Scientist: What is the target?

Colleague: A TetR-family transcriptional regulator from Gemella, possibly just one domain of it. The site is almost entirely helical, a nonpolar patch bordered by charged side chains.

Scientist: Here is the target: MAPKFKFTKEEVLTVTIDFIRENGIEALTARELAKKLESSTKVIFSLFSNMKNLEDEAKFVAENIFSEKVNLALKDDSPFKRLGVEYILFSKNEPKLFQWLFMKKGIEVGSFKDFLPMRDYEYRSVIESIDEEYKISIENAKKFYEHLFIYSHGIATLTVTGIYNFTSTEIIEYMAEIAKSLIVQYLKEID

And the starting design, a 65-residue minibinder: DLEDMSADELLTALIEAVLNGSSRDEIEEIFEALAEKSGLDDDTIIAEFFAAFSDDIRELVRRRR

This is the structural model for those sequences.
């Protein structure tokens, strides 16, 4: 029992996530992971059928790390604003995981509501909270969500690629300006 | 001046500076004063800014009516 399973799947996945945080997904190989485990590739393949299987399970773990931040945001008094803040902060604090989860080739979603890990009723709750707060209509609340997400993703992408390092005040200024401009415009449309 | 303001007053001043289109240097000065007064890290200040910022947009809407 113990000599055959020196590591659990969970232990290997934790080390894999830490490796990716430090080096990025592109650097992940069985040999590099075995080196970090201070073990052999045989131990890895006793637990996972191949590196793709390991990567898929590790991606699920990484997705859950971000989902926990989404769940906290959904409990906030202002879920949308907290969600936006958590998305940008994730890009700053977890740049390698952000790139893997949100920028890798082959990522495809059918709708903007599906880009973040929310159920349909949670998405509706976020949209309703925007409309309840600003009184801009449900239709404009959806547009507001989409615009702010696109803008936040732009900030995040520039940050994690190292093209531009936003200061905290720049993040505040850019996000506040776009949010204010949209809300003012939508309120004019209703009047 | 900024040294005499509470953390709450500095947060309000930061929001007003951003909404009024103050210079980046002025906004940075208020942000730094807030960080010093509150002891909060930048990520927390960003979160607190947007939590309070929403309230000011709602007040702007009410004043237009």
């Amino acid at each position: 029992m113990a000599p055959k399973f020196k590591f659990t799947k969970e232990e290997v996945l934790t080390v894999t996530i830490d490796f990716i945080r430090e080096n990025g997904i592109e650097a992940l190989t069985a040999r590099e992971l075995a080196k970090k485990l201070e073990s052999s590739t045989k131990v890895i393949f006793s637990l996972f059928s191949n590196m793709k299987n390991l990567e898929d399970e590790a991606k699920f773990v990484a997705e859950n790390i971000f989902s926990e931040k989404v769940n906290l945001a959904l409990k906030d008094d202002s879920p949308f604003k907290r969600l936006g803040v958590e998305y940008i902060l994730f890009s700053k604090n977890e740049p390698k995981l952000f790139q893997w989860l949100f920028m890798k080739k082959g990522i495809e979603v059918g709708s903007f509501k599906d880009f973040l890990p929310m159920r349909d009723y949670e998405y509706r709750s976020v949209i309703e909270s925007i409309d309840e707060e600003y009184k801009i209509s449900i239709e404009n609340a959806k547009k507001f969500y989409e615009h702010l997400f696109i803008y936040s993703h732009g900030i995040a992408t520039l940050t994690v690629t190292g093209i531009y390092n936003f200061t905290s005040t720049e993040i505040i200024e850019y996000m506040a300006e776009i949010a204010k401009s949209l809300i003012v415009q939508y309120l004019k449309e209703i009047d | 001046d900024l040294e005499d303001m509470s953390a709450d007053e500095l947060l309000t001043a930061l929001i007003e500076a951003v909404l009024n289109g103050s210079s980046r240097d002025e906004i940075e000065e208020i942000f730094e004063a807030l960080a010093e007064k509150s002891g909060l890290d930048d990520d927390t200040i960003i979160a607190e800014f947007f939590a309070a910022f929403s309230d000011d947009i709602r007040e702007l809407v009410r004043r237009r009516r």

How is each change judged?

Colleague: Structures and outcomes alike are computed, with a model's rating of the interface standing in for lab measurement. Each round is compared with the baseline, the best design so far. Changed residues belong to the binder, and the partners they touch belong to the target.

Scientist: We begin with L60W, in the binder's third helix, where leucine rests against Lys180. What happens?

Colleague: Predicted binding is about the same, so the baseline stays. Tryptophan only grazes Val184, suggesting that its extra bulk finds little to grip.

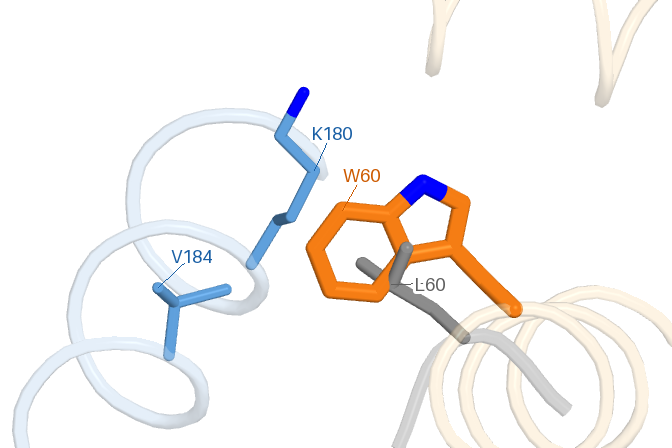
L60W near target Lys180 and Val184, with the old side chain gray, the new one orange and target residues blue. Only one of the repeated predictions is pictured each time, with dashes for its possible hydrogen bonds; the text goes by what most predictions agree on, which may be fewer bonds.

Scientist: What about R64W? Arg64, near the end of that helix, lies against Lys188 and forms a salt bridge with Asp191.

Colleague: The score hardly moves, and the change is not kept. Tryptophan settles against Val184, perhaps trading a charge pair for nonpolar contact of similar worth.

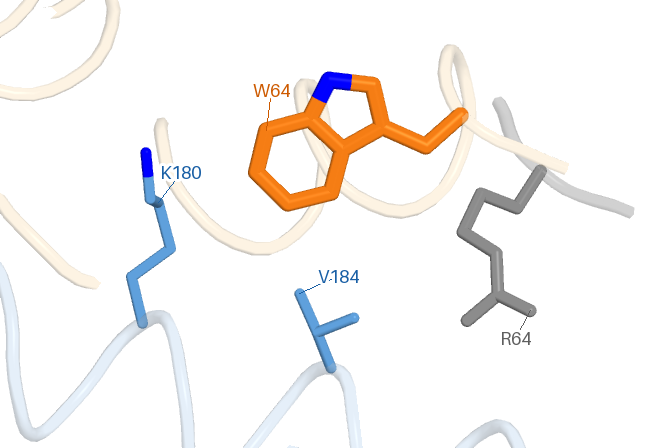
R64W with target Lys180 and Val184, the old binder overlaid on the new pose.

Scientist: Next come F31L and R58E. Phe31, in the second helix, contacts Ser168, Thr169 and Ile172. Arg58, in the third, lies along Glu133 and Tyr134 and pairs its charge with Glu133.

Colleague: That design is a far poorer predicted binder. Leucine reaches only Ser168, and glutamate makes no lasting contact. Losing the ring's coverage and putting an acid near Glu133 could both hurt, but we can't separate them.

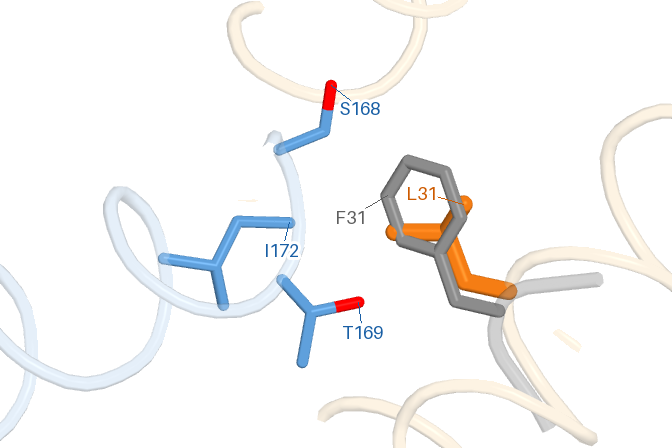
F31L beside target Ser168, Thr169 and Ile172.

Scientist: And D42L? Asp42, early in the third helix, sits against Ser168 and hydrogen-bonds to it.

Colleague: Predicted binding is weaker. Leucine merely brushes Ser168, and the binder's Ser54 loses its hydrogen bonds to the target's Lys81 and Glu133. Aspartate probably helps seat the helix through a bond that leucine's side chain cannot make.

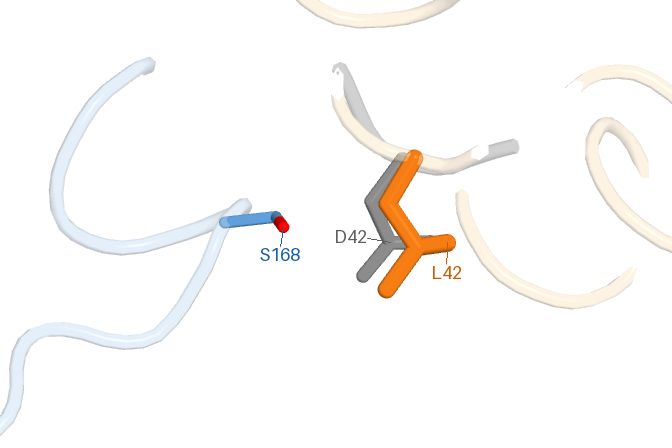
D42L next to target Ser168.

Scientist: In the first helix we have L14I with L19K. Leu14 just reaches Ile172, while Leu19 lies against Lys180 and hydrogen-bonds to it through the backbone.

Colleague: The pair is inferior by the score. Ile14 has no stable partner, and Lys19 hardly meets Lys180, with the backbone bond gone. Repulsion between the lysines is plausible, though L14I may contribute.

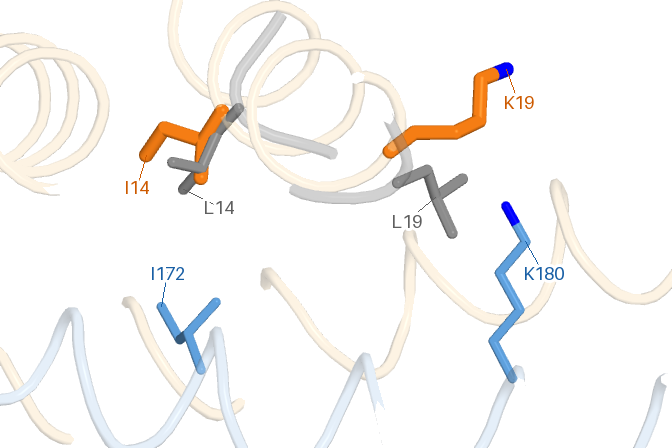
L19K and L14I with target Ile172 and Lys180.

Scientist: How do F50L and R64Q fare? Phe50, midway along the third helix, nestles among Val85, Ile172, Met175 and Ala176. Arg64 still has its Asp191 salt bridge.

Colleague: They make a poorer predicted binder. Leu50 retains only Val85, and Gln64 disengages. Since Arg64 was replaced earlier at no evident cost, I suspect mainly that leucine underfills the nonpolar patch.

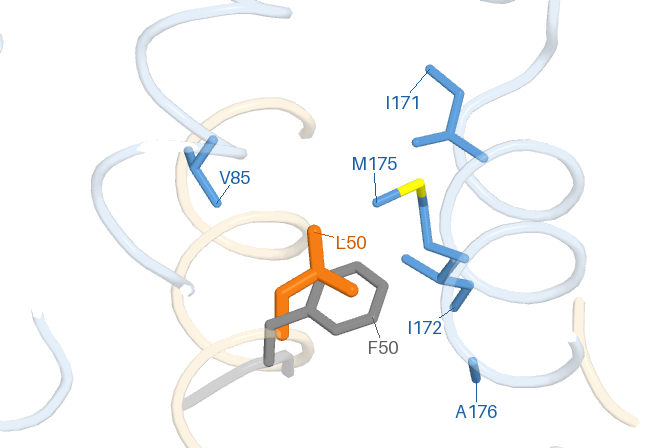
F50L amid target Val85, Ile171, Ile172, Met175 and Ala176.

Scientist: Now L14M and R24Q. Leu14 skims Ile172, and Arg24, in the second helix, makes salt bridges with Glu170 and Glu173.

Colleague: Predicted binding is essentially unchanged, so neither is adopted. Methionine also skims Ile172, while glutamine lightly touches Thr167, Thr169, Glu170 and Glu173. Those salt bridges seem dispensable, perhaps because water competes for the charges.

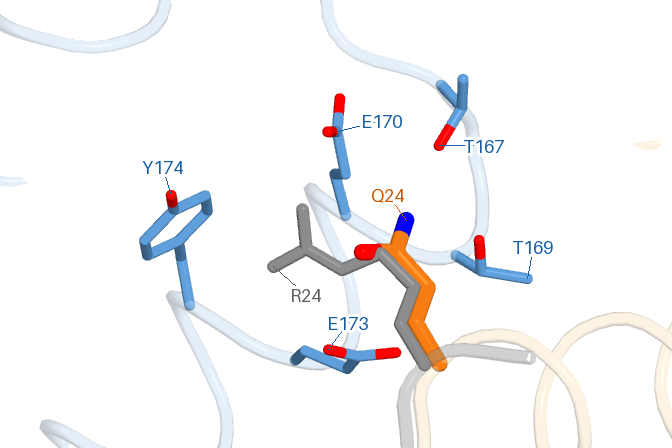
R24Q near target Thr167, Thr169, Glu170, Glu173 and Tyr174.

Scientist: What of F50E with R65N? Phe50 occupies the nonpolar patch, and Arg65, at the binder's tail, only grazes Asp191.

Colleague: Predicted binding is much weaker. Glu50 keeps just Val85, and Asn65 has no consistent contact. Arg65 had little contact to lose, so the likelier cause is a charge where the ring used to be.

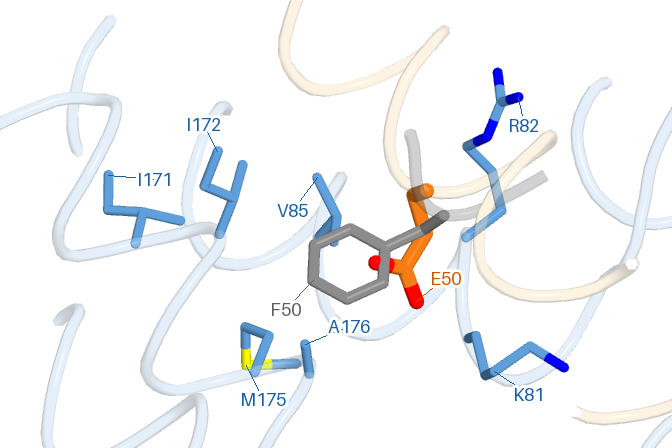
F50E with target Lys81, Arg82, Val85, Ile171, Ile172, Met175 and Ala176.

Scientist: This round combines I57L and L60W. Ile57, in the third helix, touches Tyr134 and Ile183, and Leu60 touches Lys180.

Colleague: The result is a better predicted binder, and both changes enter the baseline. Leu57 keeps those partners and adds Lys180, which Trp60 also leans on. The backbone of the binder's Asp55 gains a hydrogen bond to the target's Glu133, though their like charges draw close. L60W alone was neutral, which points to leucine's shape or to the two working together.

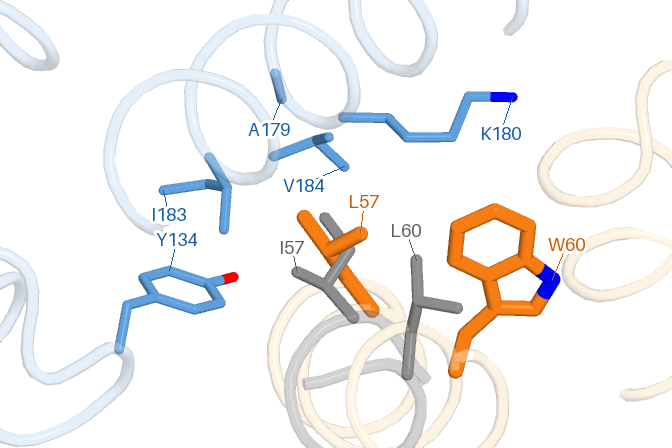
I57L and L60W with target Tyr134, Ala179, Lys180, Ile183 and Val184.

Scientist: Then D42T and V61G? Asp42 bonds to Ser168, and Val61, late in the third helix, meets Leu187.

Colleague: Against the new baseline, this is inferior by the score. Threonine scarcely reaches Ser168, and glycine gives up Leu187. Threonine can hydrogen-bond but may lack the right geometry, and glycine tends to loosen helices. Either could be responsible.

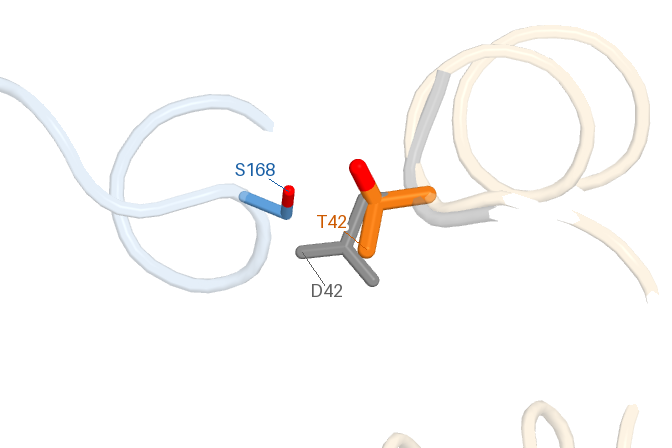
D42T beside target Ser168.

Scientist: What does R58N do? In the current baseline, Arg58 lies against Tyr134 without its earlier salt bridge.

Colleague: Predicted binding is stronger, and Asn58 is carried forward. It keeps Tyr134 and hydrogen-bonds to the backbone of Glu133. A short amide apparently suits this spot better than a long, flexible arginine.

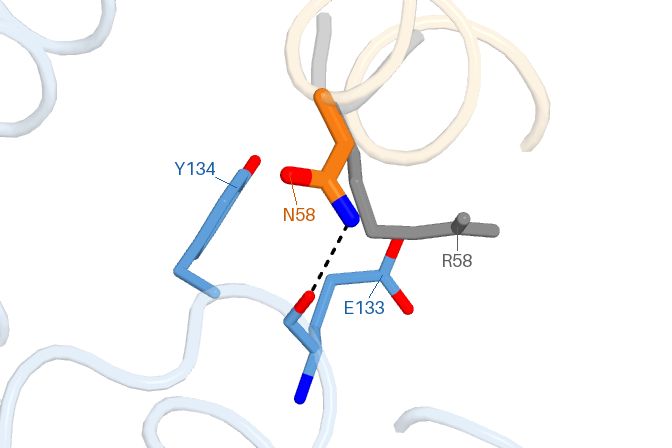
R58N with target Glu133 and Tyr134.

Scientist: Consider R24S with A47R. Arg24 pairs with Glu170 and Glu173, while Ala47, in the third helix, makes only faint contact with Val85.

Colleague: This design is superior by the score and becomes the baseline. Ser24 hydrogen-bonds to Glu173. Arg47 forms a salt bridge with Glu86 and lies against Leu89, despite the positive Lys69 and Arg82 nearby. The binder's Ile46 also gains contact with the target's Val85. Arginine's reach may explain the gain, but neither change is tested alone.

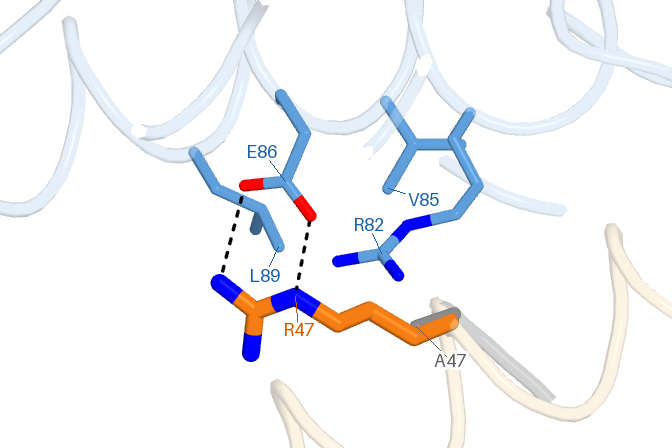
A47R among target Arg82, Val85, Glu86 and Leu89.

Scientist: Next are L57D and N58T. Leu57 contacts Tyr134, Lys180 and Ile183. Asn58 touches Tyr134 and now bonds to both the backbone and the side chain of Glu133.

Colleague: Predicted binding is weaker. Asp57 gains a salt bridge to Lys81 and a hydrogen bond to Tyr134, but leaves Lys180 and Ile183 and approaches the negative Glu133. Thr58 keeps only the backbone bond. The new polar links probably don't repay what the two positions lose.

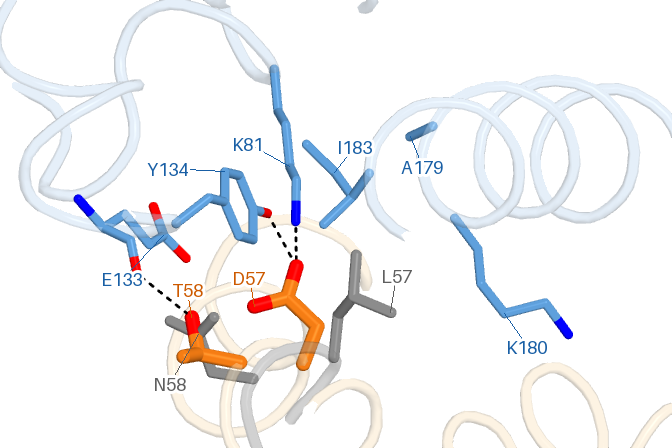
L57D and N58T with target Lys81, Glu133, Tyr134, Ala179, Lys180 and Ile183.

Scientist: And F31S with R47M? Phe31 covers Ser168, Thr169 and Ile172, and Arg47 engages Glu86 and Leu89.

Colleague: It is a much poorer predicted binder. Ser31 offers only a hydrogen bond to Thr169, and Met47 keeps Leu89 without the salt bridge. The binder's Asp42 also loses its bond to the target's Ser168. Both rounds that shrink Phe31 fall steeply, suggesting the ring matters, although each includes another change.

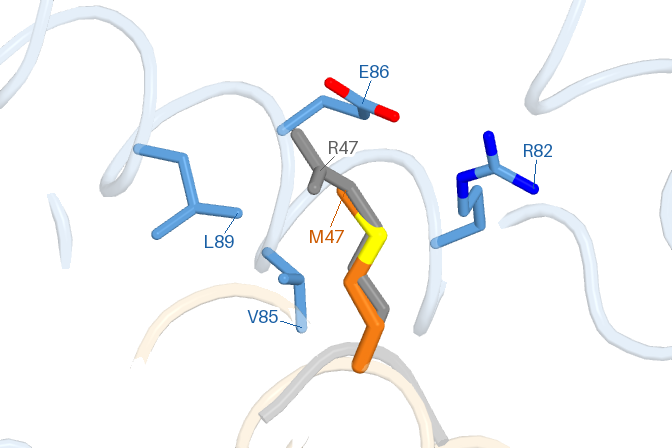
R47M near target Arg82, Val85, Glu86 and Leu89.

Scientist: How about S54I? Ser54, in the third helix, touches Phe80, Glu133 and Tyr134 and hydrogen-bonds to Lys81.

Colleague: It is level with the baseline by the score, so serine stays. Isoleucine fits against Phe80, Lys81 and Glu133, and its backbone bonds to Tyr134. These contacts may offset the lost bond to Lys81.

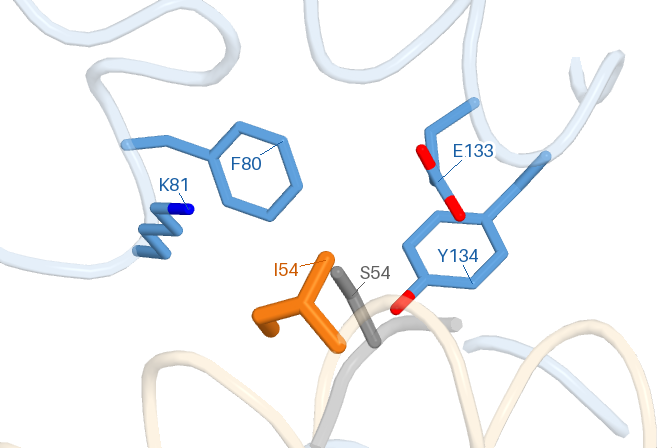
S54I with target Phe80, Lys81, Glu133 and Tyr134.

Scientist: Now F50E comes with F53W. Phe50 spans Val85, Ile172, Met175 and Ala176, and Phe53, a helical turn along, rests on Ala176.

Colleague: Predicted binding is far weaker. Trp53 keeps Ala176 and adds Ala179, but Glu50 again holds only Val85. F50E has now accompanied a large drop alongside different changes, so I infer that the patch tolerates an acid poorly.

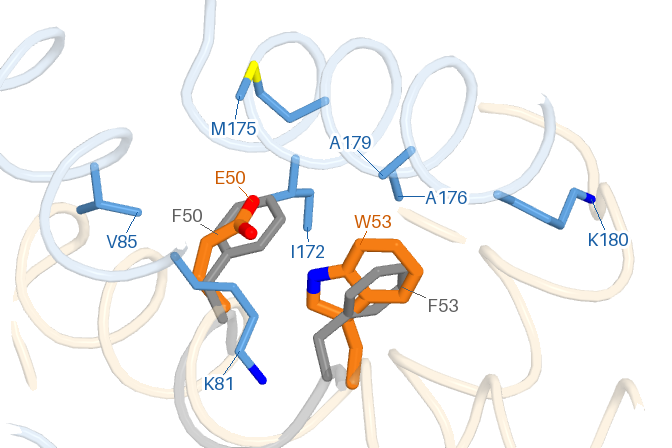
F50E and F53W with target Lys81, Val85, Ile172, Met175, Ala176, Ala179 and Lys180.

Scientist: What about L19M with R47D? Leu19 has its side-chain contact and backbone bond with Lys180, and Arg47 has Glu86 and Leu89.

Colleague: That pair is markedly inferior by the score. Met19 preserves what leucine did. Asp47 forms a salt bridge with Arg82, but sits near the negative Glu86 and loses Leu89. The binder's Asn58 also drops its side-chain bond to the target's Glu133. The short, oppositely charged residue at 47 is the likelier cause, though it isn't isolated.

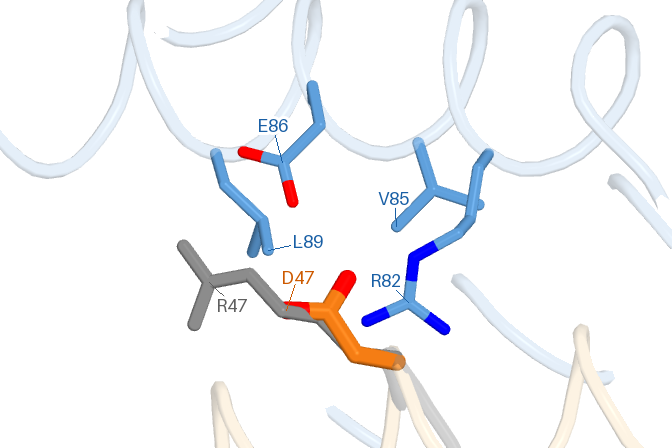
R47D beside target Arg82, Val85, Glu86 and Leu89.

Scientist: Which design is best overall?

Colleague: The one carrying R24S, A47R, I57L, R58N and L60W. It is a far better predicted binder than the start, and its interface is modelled with confidence.

Its sequence is: DLEDMSADELLTALIEAVLNGSSSDEIEEIFEALAEKSGLDDDTIIREFFAAFSDDLNEWVRRRR

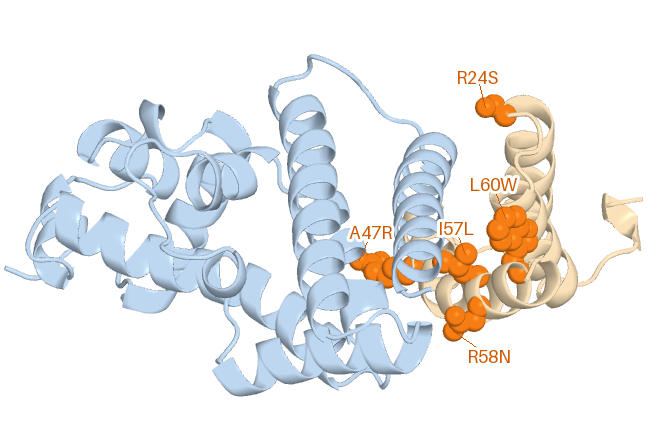
The whole final complex, with the target pale blue, the binder pale orange and side chains that differ from the start as orange spheres.

Scientist: So what does this target want from a binder?

Colleague: The predictions favor a nonpolar center, with the binder's Phe50 over the target's Val85, Ile172, Met175 and Ala176, and Phe31 over Ser168, Thr169 and Ile172. The binder's Ile46, Phe49 and Phe53 extend that surface. Leucine at 57, adopted together with Trp60, suits the target's Tyr134, Lys180 and Ile183.

Around it, they favor well-placed polar groups: aspartate at 42 for the target's Ser168, a long, positive arginine at 47 for Glu86 and Leu89, and asparagine at 58 for Glu133. Binder positions 24, 54, 60 and 64 look more forgiving.

Allowing that many changes came in pairs, the predictions argue against shrinking the rings at 31 and 50, placing acids at 47, 50, 57 or 58, putting lysine at 19 opposite the target's Lys180, or using glycine at 61. They favor a new salt bridge only where the surrounding nonpolar contact survives.